# Reshaping a minibinder against a MobA-like NTP transferase

The target is a MobA-like NTP transferase domain-containing protein from Actinomycetota, possibly just one domain of it. The site spans two helices, a strand and adjoining loops, mixing exposed hydrophobic side chains with mostly acidic charges.

Target sequence: MSFVADTSVAIFAGGKSSRFGSPKINAKINETEFGSLIIKALKRAGFTDIALIGGDVEDSLRWGVDFIQDDYPESGPVGALLTAMKVCKTELLMTLPCDVPYIDEDTCRQLSKLGIGFDVRVARTDSAQWLCSTWRRSTCEAIEREFVSGERAIHEVIEKLNFEFVDLSSQALANINESHQLKHQPKST

Starting minibinder, 63 residues: LELTPEEVRRLAEESGYSEDDVRAVAAVESPEGRPATMAFKDRMGAEPYRALLAMVVETVKAQ

Here is the predicted structure of the unmutated complex.
Amino acid sequence: MSFVADTSVAIFAGGKSSRFGSPKINAKINETEFGSLIIKALKRAGFTDIALIGGDVEDSLRWGVDFIQDDYPESGPVGALLTAMKVCKTELLMTLPCDVPYIDEDTCRQLSKLGIGFDVRVARTDSAQWLCSTWRRSTCEAIEREFVSGERAIHEVIEKLNFEFVDLSSQALANINESHQLKHQPKST
Amino acid sequence: LELTPEEVRRLAEESGYSEDDVRAVAAVESPEGRPATMAFKDRMGAEPYRALLAMVVETVKAQ
């Protein structure tokens, strides 16, 4: 089985932007945007079915990926997940936030390897990275039931399903939100 | 993505696709339009879809 070929990737691009800043997906490391870095790692890992959920359609064109408008704006990651699930045509759906610009090919591939008997595979570093996860498409109905009932926390949805962790590099999954966090990060792998 | 009827006609002429195809691609940001958008992509493939979408986006930016 090729996990990569059976996996669609949804990047949660729905942006918080301030009057004086840009969305996180457009923040840069060495003149390269976070979104571009994440998508390059995914493409190097062999993923071809990649979409931004929300955000800016121009970014999807610049990075050569699909754009899917979030059906549930302002409903957080569970809404974005449900949107991605409703358009997913592959057995597996991998989700990523836009604040992991150091993600690498091996991390992407390892995250996609959802074990038999599990509904969800969740990245774990020093703590659970609930937004870095791979879902079996068959979970769509359960996700929708939780969303309709008012659940908006992705970890609460995951915890009601049969899930596993995968231990992954904390450097690859570092969440970057401020420029000072970039000083001590690896330049290549 | 909102296009005037004149813009739709012009894009259809420039691209060689029908006006309905232009409208289908312009509906990319609409959940209600998504089936038409995806049907165009499924029929024509990802590269032609993105090429037409780029033309639509540039037209909207020029408004």

Structures and outcomes alike are computed, so each verdict reflects a predicted interface, not a measured affinity.

From binder helix 3, Arg34, Lys41 and Asp42 pair with target Asp71, Asp66 and Lys89, respectively. From helix 4, Arg50 and Lys61 reach target Asp66 and Glu58, while Leu53, Ala54 and Val57 gather around target Leu61. Each mutant is made from the template, the best design so far, and replaces it only by improving on it.

## R34Y

Set against the template, R34Y is predicted to bind worse. Binder Arg34 pairs with target Asp71, hydrogen-bonds to the Gln69 backbone and rests on Val87. The mutant cannot be placed reliably, plausibly because tyrosine lacks the charge for this anchor.

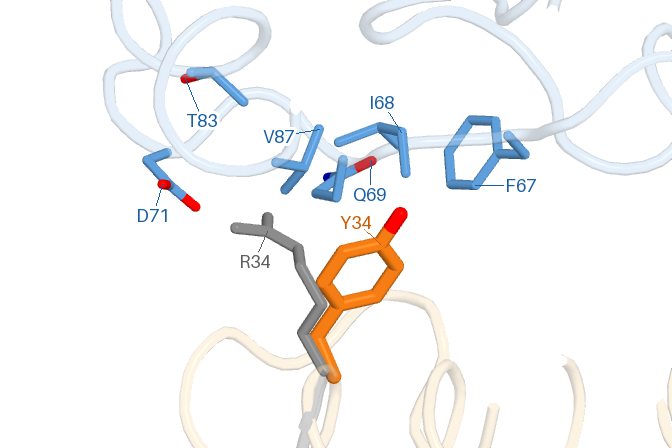
R34Y overlaid on the template's pose, with the old side chain gray, the new one orange and target residues, including Gln69, Asp71 and Val87, blue. The close-ups each come from a single predicted structure, whose polar contacts are dashed; the text goes by what most predictions agree on, which may be fewer bonds.

## M38E

With M38E, the binder is expected to hold the target much as before. Met38 in binder helix 3 has no lasting contact, and glutamate only grazes target Ile68, so little seems at stake. Methionine stays.

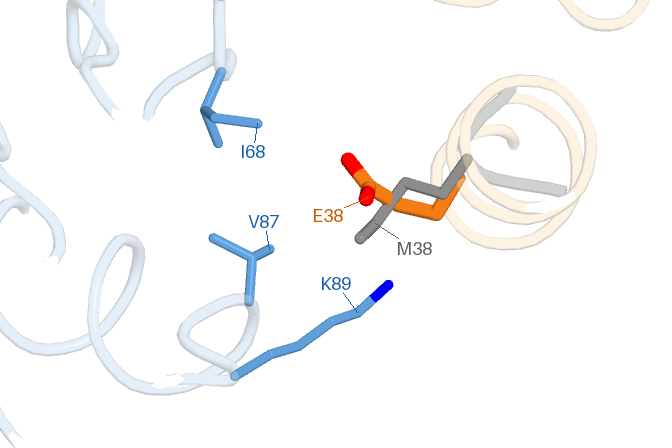
M38E beside target Ile68, Val87 and Lys89.

## V57E

It would seem that V57E leaves predicted affinity far lower. Binder Val57 lies against target Glu58 and Leu61, and the mutant finds no convincing docking position. A carboxylate here would probably repel the former and cover the latter poorly.

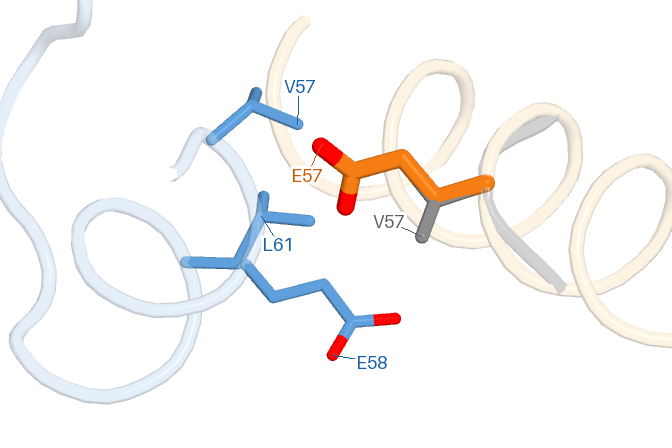
V57E overlaid on the template's pose, near target Val57, Glu58 and Leu61.

## E29L+P31D+K41V

The computed binding of E29L+P31D+K41V is far worse than the template's. In the binder, loop residue Glu29 and nearby Pro31 only skim the target, whereas Lys41 forms a salt bridge to target Asp66. Valine cannot make that bridge, but with three swaps and an uncertain pose, the blame cannot be assigned.

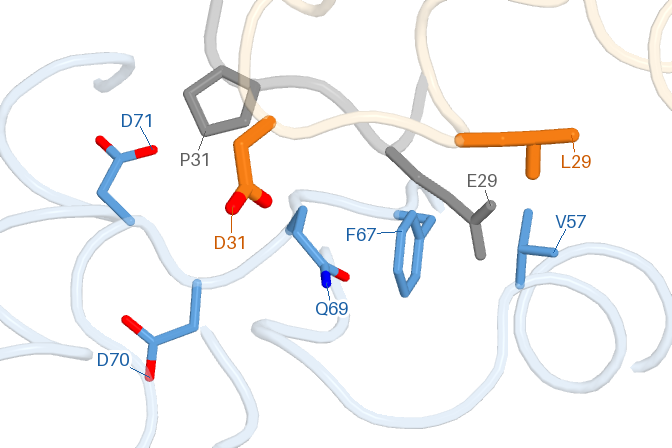
E29L and P31D overlaid on the template's pose, near target Val57, Phe67, Gln69 and Asp71.

## P35A

With P35A, the model has the binder gripping far more tightly, and this mutant becomes the template. Neither residue touches the target steadily, so contacts do not explain the gain. Alanine restores a backbone NH and may steady binder helix 3 right beside Arg34.

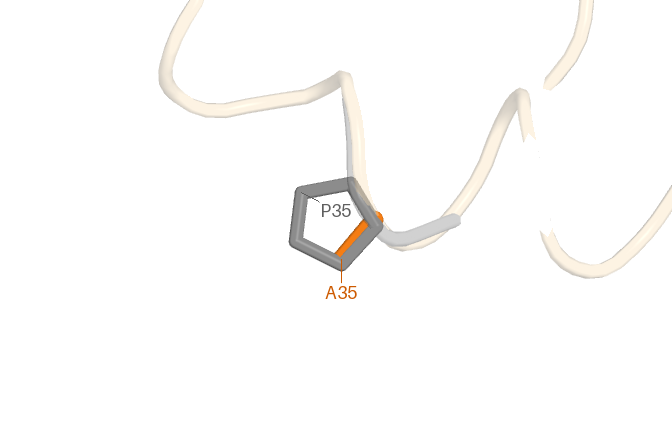
P35A, with no target residue close enough to draw.

## V28L

V28L appears to lower predicted affinity. The binder's loop valine brushes target Val57, Phe67 and Gln69, while the longer leucine settles onto Phe67. That firmer contact does not account for the loss; perhaps the loop accommodates leucine poorly.

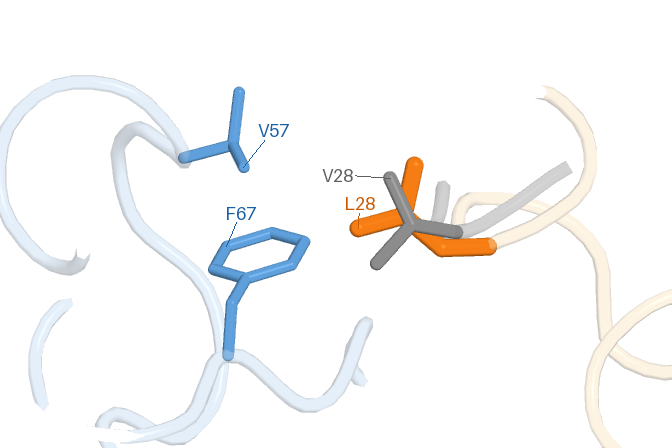
V28L beside target Val57 and Phe67.

## P31I+R34Q+K61I

Compared with the template, P31I+R34Q+K61I is predicted to bind far worse. Binder Ile31 makes only glancing contacts. Gln34 keeps the hydrogen bond to the target's Gln69 backbone but trades the Asp71 salt bridge for a hydrogen bond, and binder Ile61 lets go of target Glu58.

Binder Val28 gains contact with target Phe67, and binder Glu29 with target Val57 and Gln69. The lost charge pairs probably outweigh these additions, though no swap is isolated.

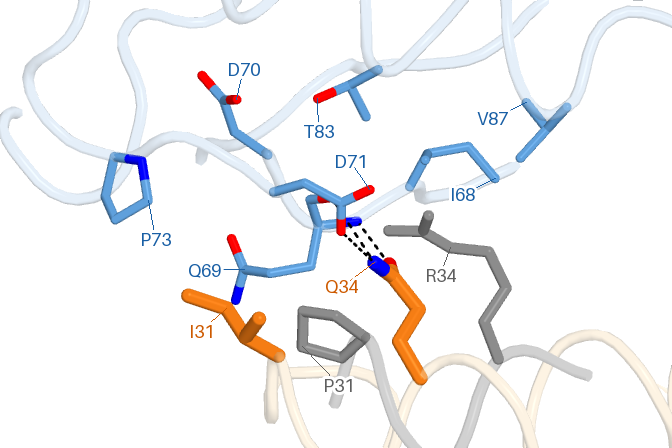
R34Q and P31I near target Gln69, Asp70, Asp71 and Pro73.

## R50N

With R50N, the modelled binder holds on less tightly. Binder Arg50 stretches along target Gly64 and Val65, hydrogen-bonding to the Gly64 backbone and pairing with Asp66. Asparagine merely brushes target Leu61, presumably lacking both the reach and the charge.

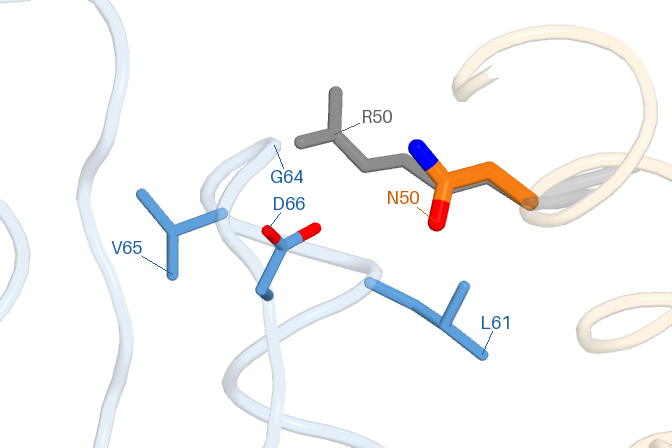
R50N with target Leu61, Gly64, Val65 and Asp66.

## E29F

E29F seems to leave computed affinity lower. Where the binder's loop glutamate hardly met the target, phenylalanine lies against target Val57 and Phe67, and the two chains' Val57 side chains now meet. However, binder Arg50 loses its hydrogen bond to target Gly64, so fitting the ring may disturb the interface elsewhere.

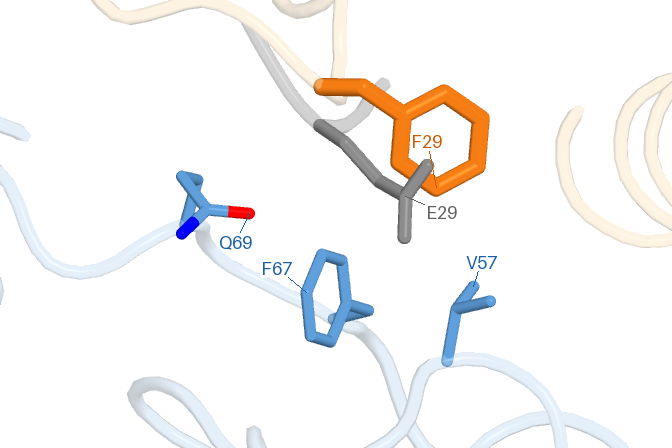
E29F beside target Val57, Phe67 and Gln69.

## R50Y+V57T+K61M

The prediction for R50Y+V57T+K61M is far worse binding, and no dependable pose emerges. Binder helix 4 gives up the charges that paired with target Asp66 and Glu58, and gains a hydroxyl where valine covered target Leu61. Any of these could contribute.

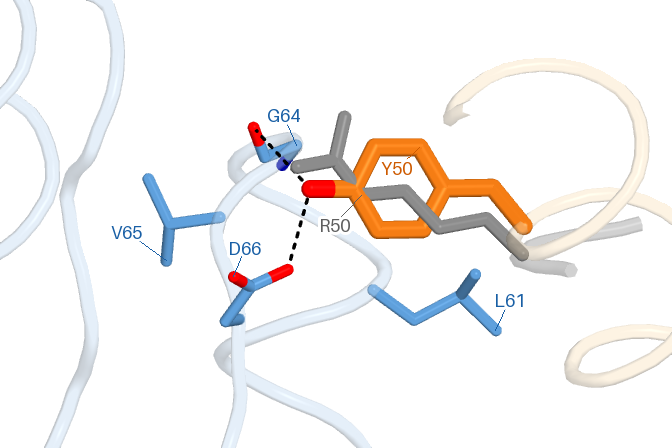
R50Y with target Leu61, Gly64, Val65 and Asp66.

## D42K

With D42K, the binder is expected to bind far less avidly. Binder Asp42 forms a salt bridge with target Lys89, whereas lysine finds no steady partner. The swap likely turns attraction into repulsion at this basic spot.

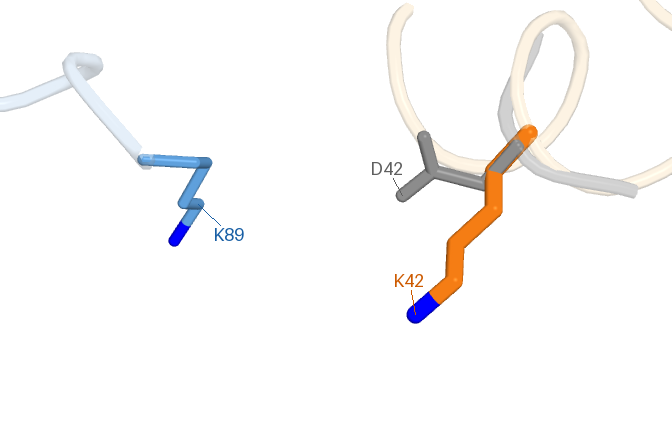
D42K beside target Lys89.

## K61R

K61R appears to leave predicted affinity about where it was. Arginine preserves the packing and salt bridge with target Glu58, suggesting that either long, positive side chain serves. Binder Met38 also comes to rest on target Val87, without evident benefit. The template keeps lysine.

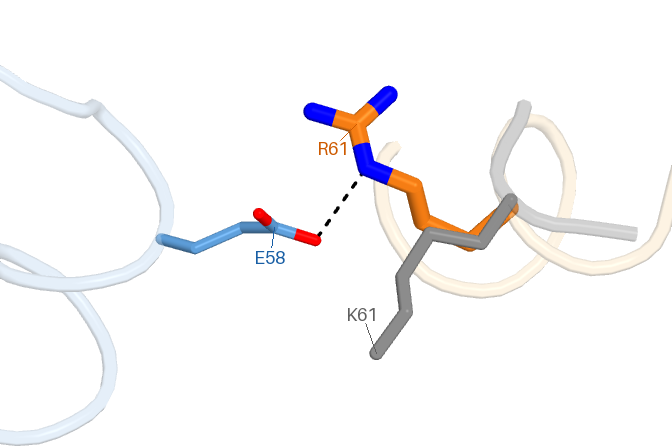
K61R beside target Glu58.

## T37Y+P48A+E58Q

Weighed against the template, T37Y+P48A+E58Q is predicted to bind better, and all three swaps carry forward. In binder helix 3, Tyr37 lightly touches target Phe67 and Ile68, where threonine had no steady contact. Binder positions 48 and 58 engage the target neither before nor after. The ring may suit that hydrophobic patch, or helix 4 may benefit internally; the credit cannot be divided.

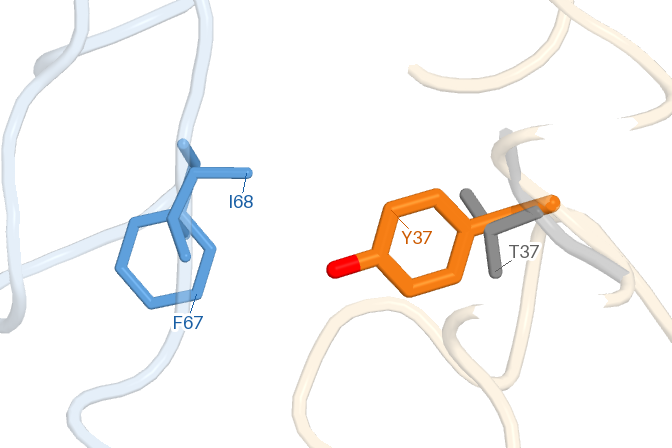
T37Y beside target Phe67 and Ile68.

## Y37K

With Y37K, the computed hold on the target is far weaker. The binder loses the ring that skimmed target Phe67 and Ile68, and its placement becomes uncertain. A charged amine is probably a poor neighbor for those nonpolar residues.

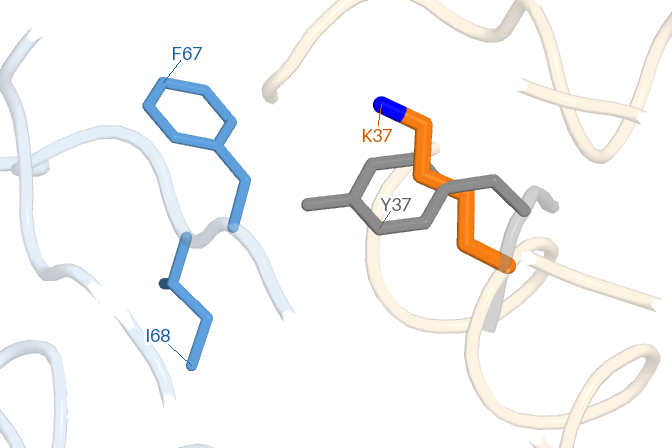
Y37K beside target Phe67 and Ile68.

## R34Y on the current template

Here R34Y would seem to leave predicted affinity far lower. Tyrosine leans on target Ile68 and Asp71, but arginine's salt bridge to Asp71 and hydrogen bond to the Gln69 backbone are gone. Packing apparently cannot replace those polar links.

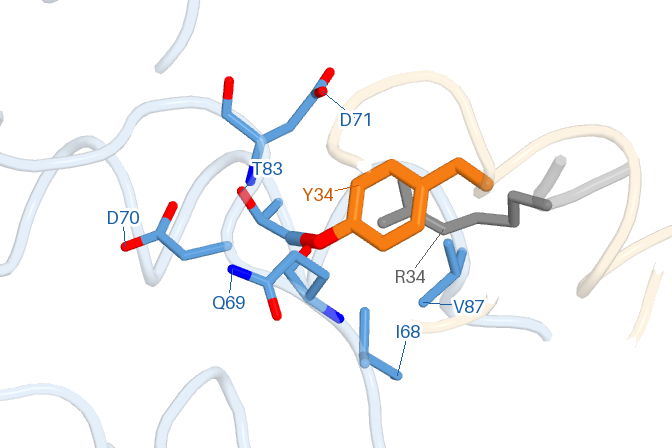
R34Y with target Ile68, Gln69, Asp71 and Val87.

## M44V

The M44V mutant is judged better in modelled binding and becomes the template. Neither side chain makes a stable target contact, so the interface offers no direct explanation. The smaller, less flexible valine may change how helix 3 sits within the binder.

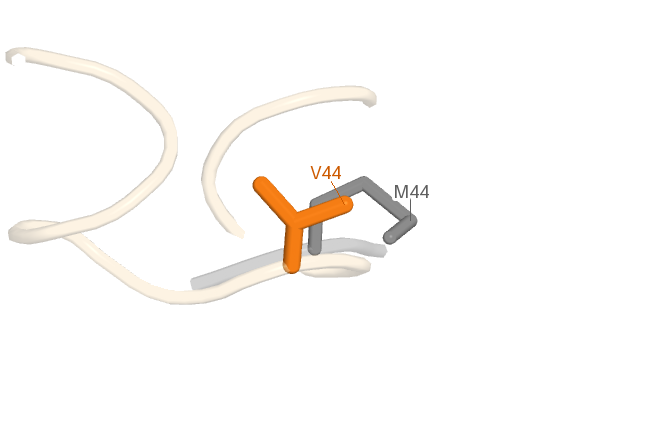
M44V, with no target residue near enough to show.

## Y37Q

With Y37Q, the binder is predicted to bind less avidly. Glutamine loses tyrosine's light touch on target Phe67 and Ile68. Together with Y37K, this suggests that the ring matters more than its sparse contacts imply, and that a neutral replacement costs less than a positive one.

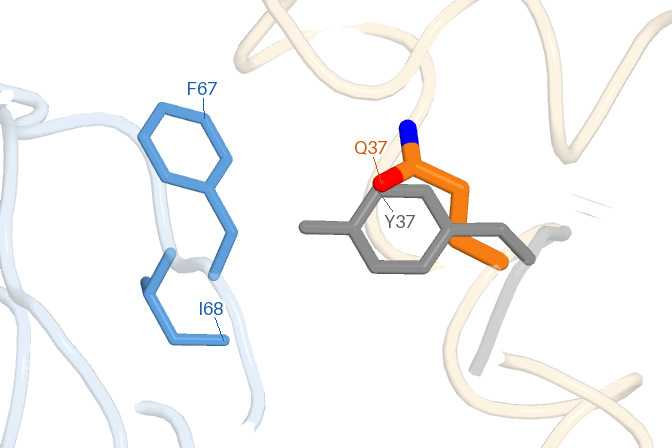
Y37Q beside target Phe67 and Ile68.

## P31L

P31L seems to leave computed affinity essentially unchanged. Early in binder helix 3, Pro31 now rests against target Gln69, while leucine leans on target Asp71 instead. The trade looks even, and proline stays.

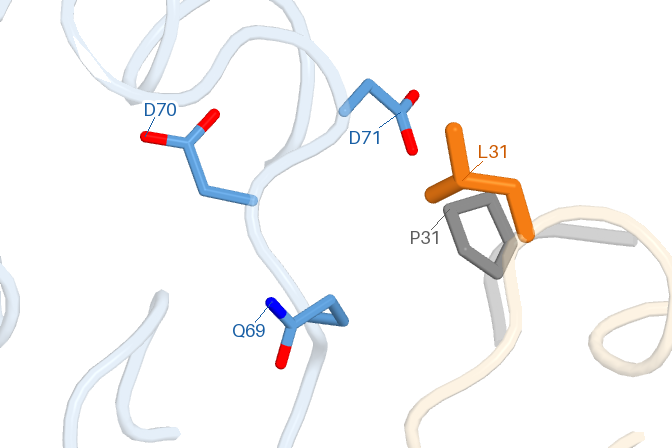
P31L beside target Gln69, Asp70 and Asp71.

## The final design and what the target wants

The best design is P35A+T37Y+M44V+P48A+E58Q, predicted to bind far better than the start, with a confidently modelled interface.

Final sequence: LELTPEEVRRLAEESGYSEDDVRAVAAVESPEGRAAYMAFKDRVGAEAYRALLAMVVQTVKAQ

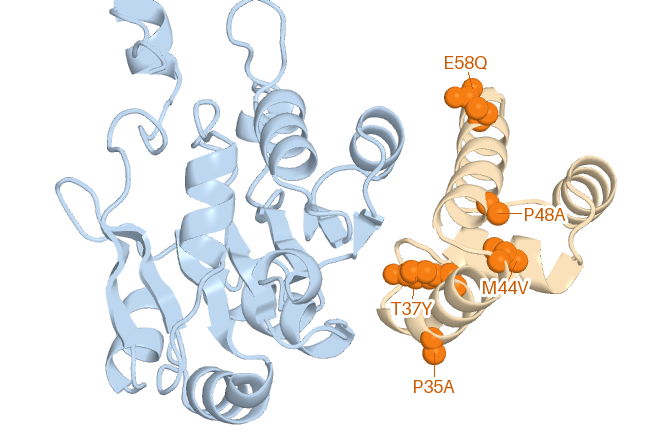
The whole final complex, with the target pale blue, the binder pale orange and side chains that differ from the start as orange spheres.

The predictions favor a small hydrophobic contact flanked by matched charges. Binder Leu53, Ala54 and Val57 provide nonpolar cover for target Leu61. Long, positive side chains meet the target's acids: binder Arg34 at Asp71 and the Gln69 backbone, Lys41 and Arg50 at Asp66, and lysine or arginine at position 61 opposite Glu58. Target Lys89 calls for an acid, supplied by binder Asp42.

The predicted gains leave those residues intact. They favor alanine at binder position 35 and valine at 44, neither in steady target contact, and prefer tyrosine to lysine or glutamine at 37. They argue against removing or reversing the paired charges, putting an acid at binder position 57, or adding hydrophobic bulk at loop positions 28 and 29, even when it makes new contacts.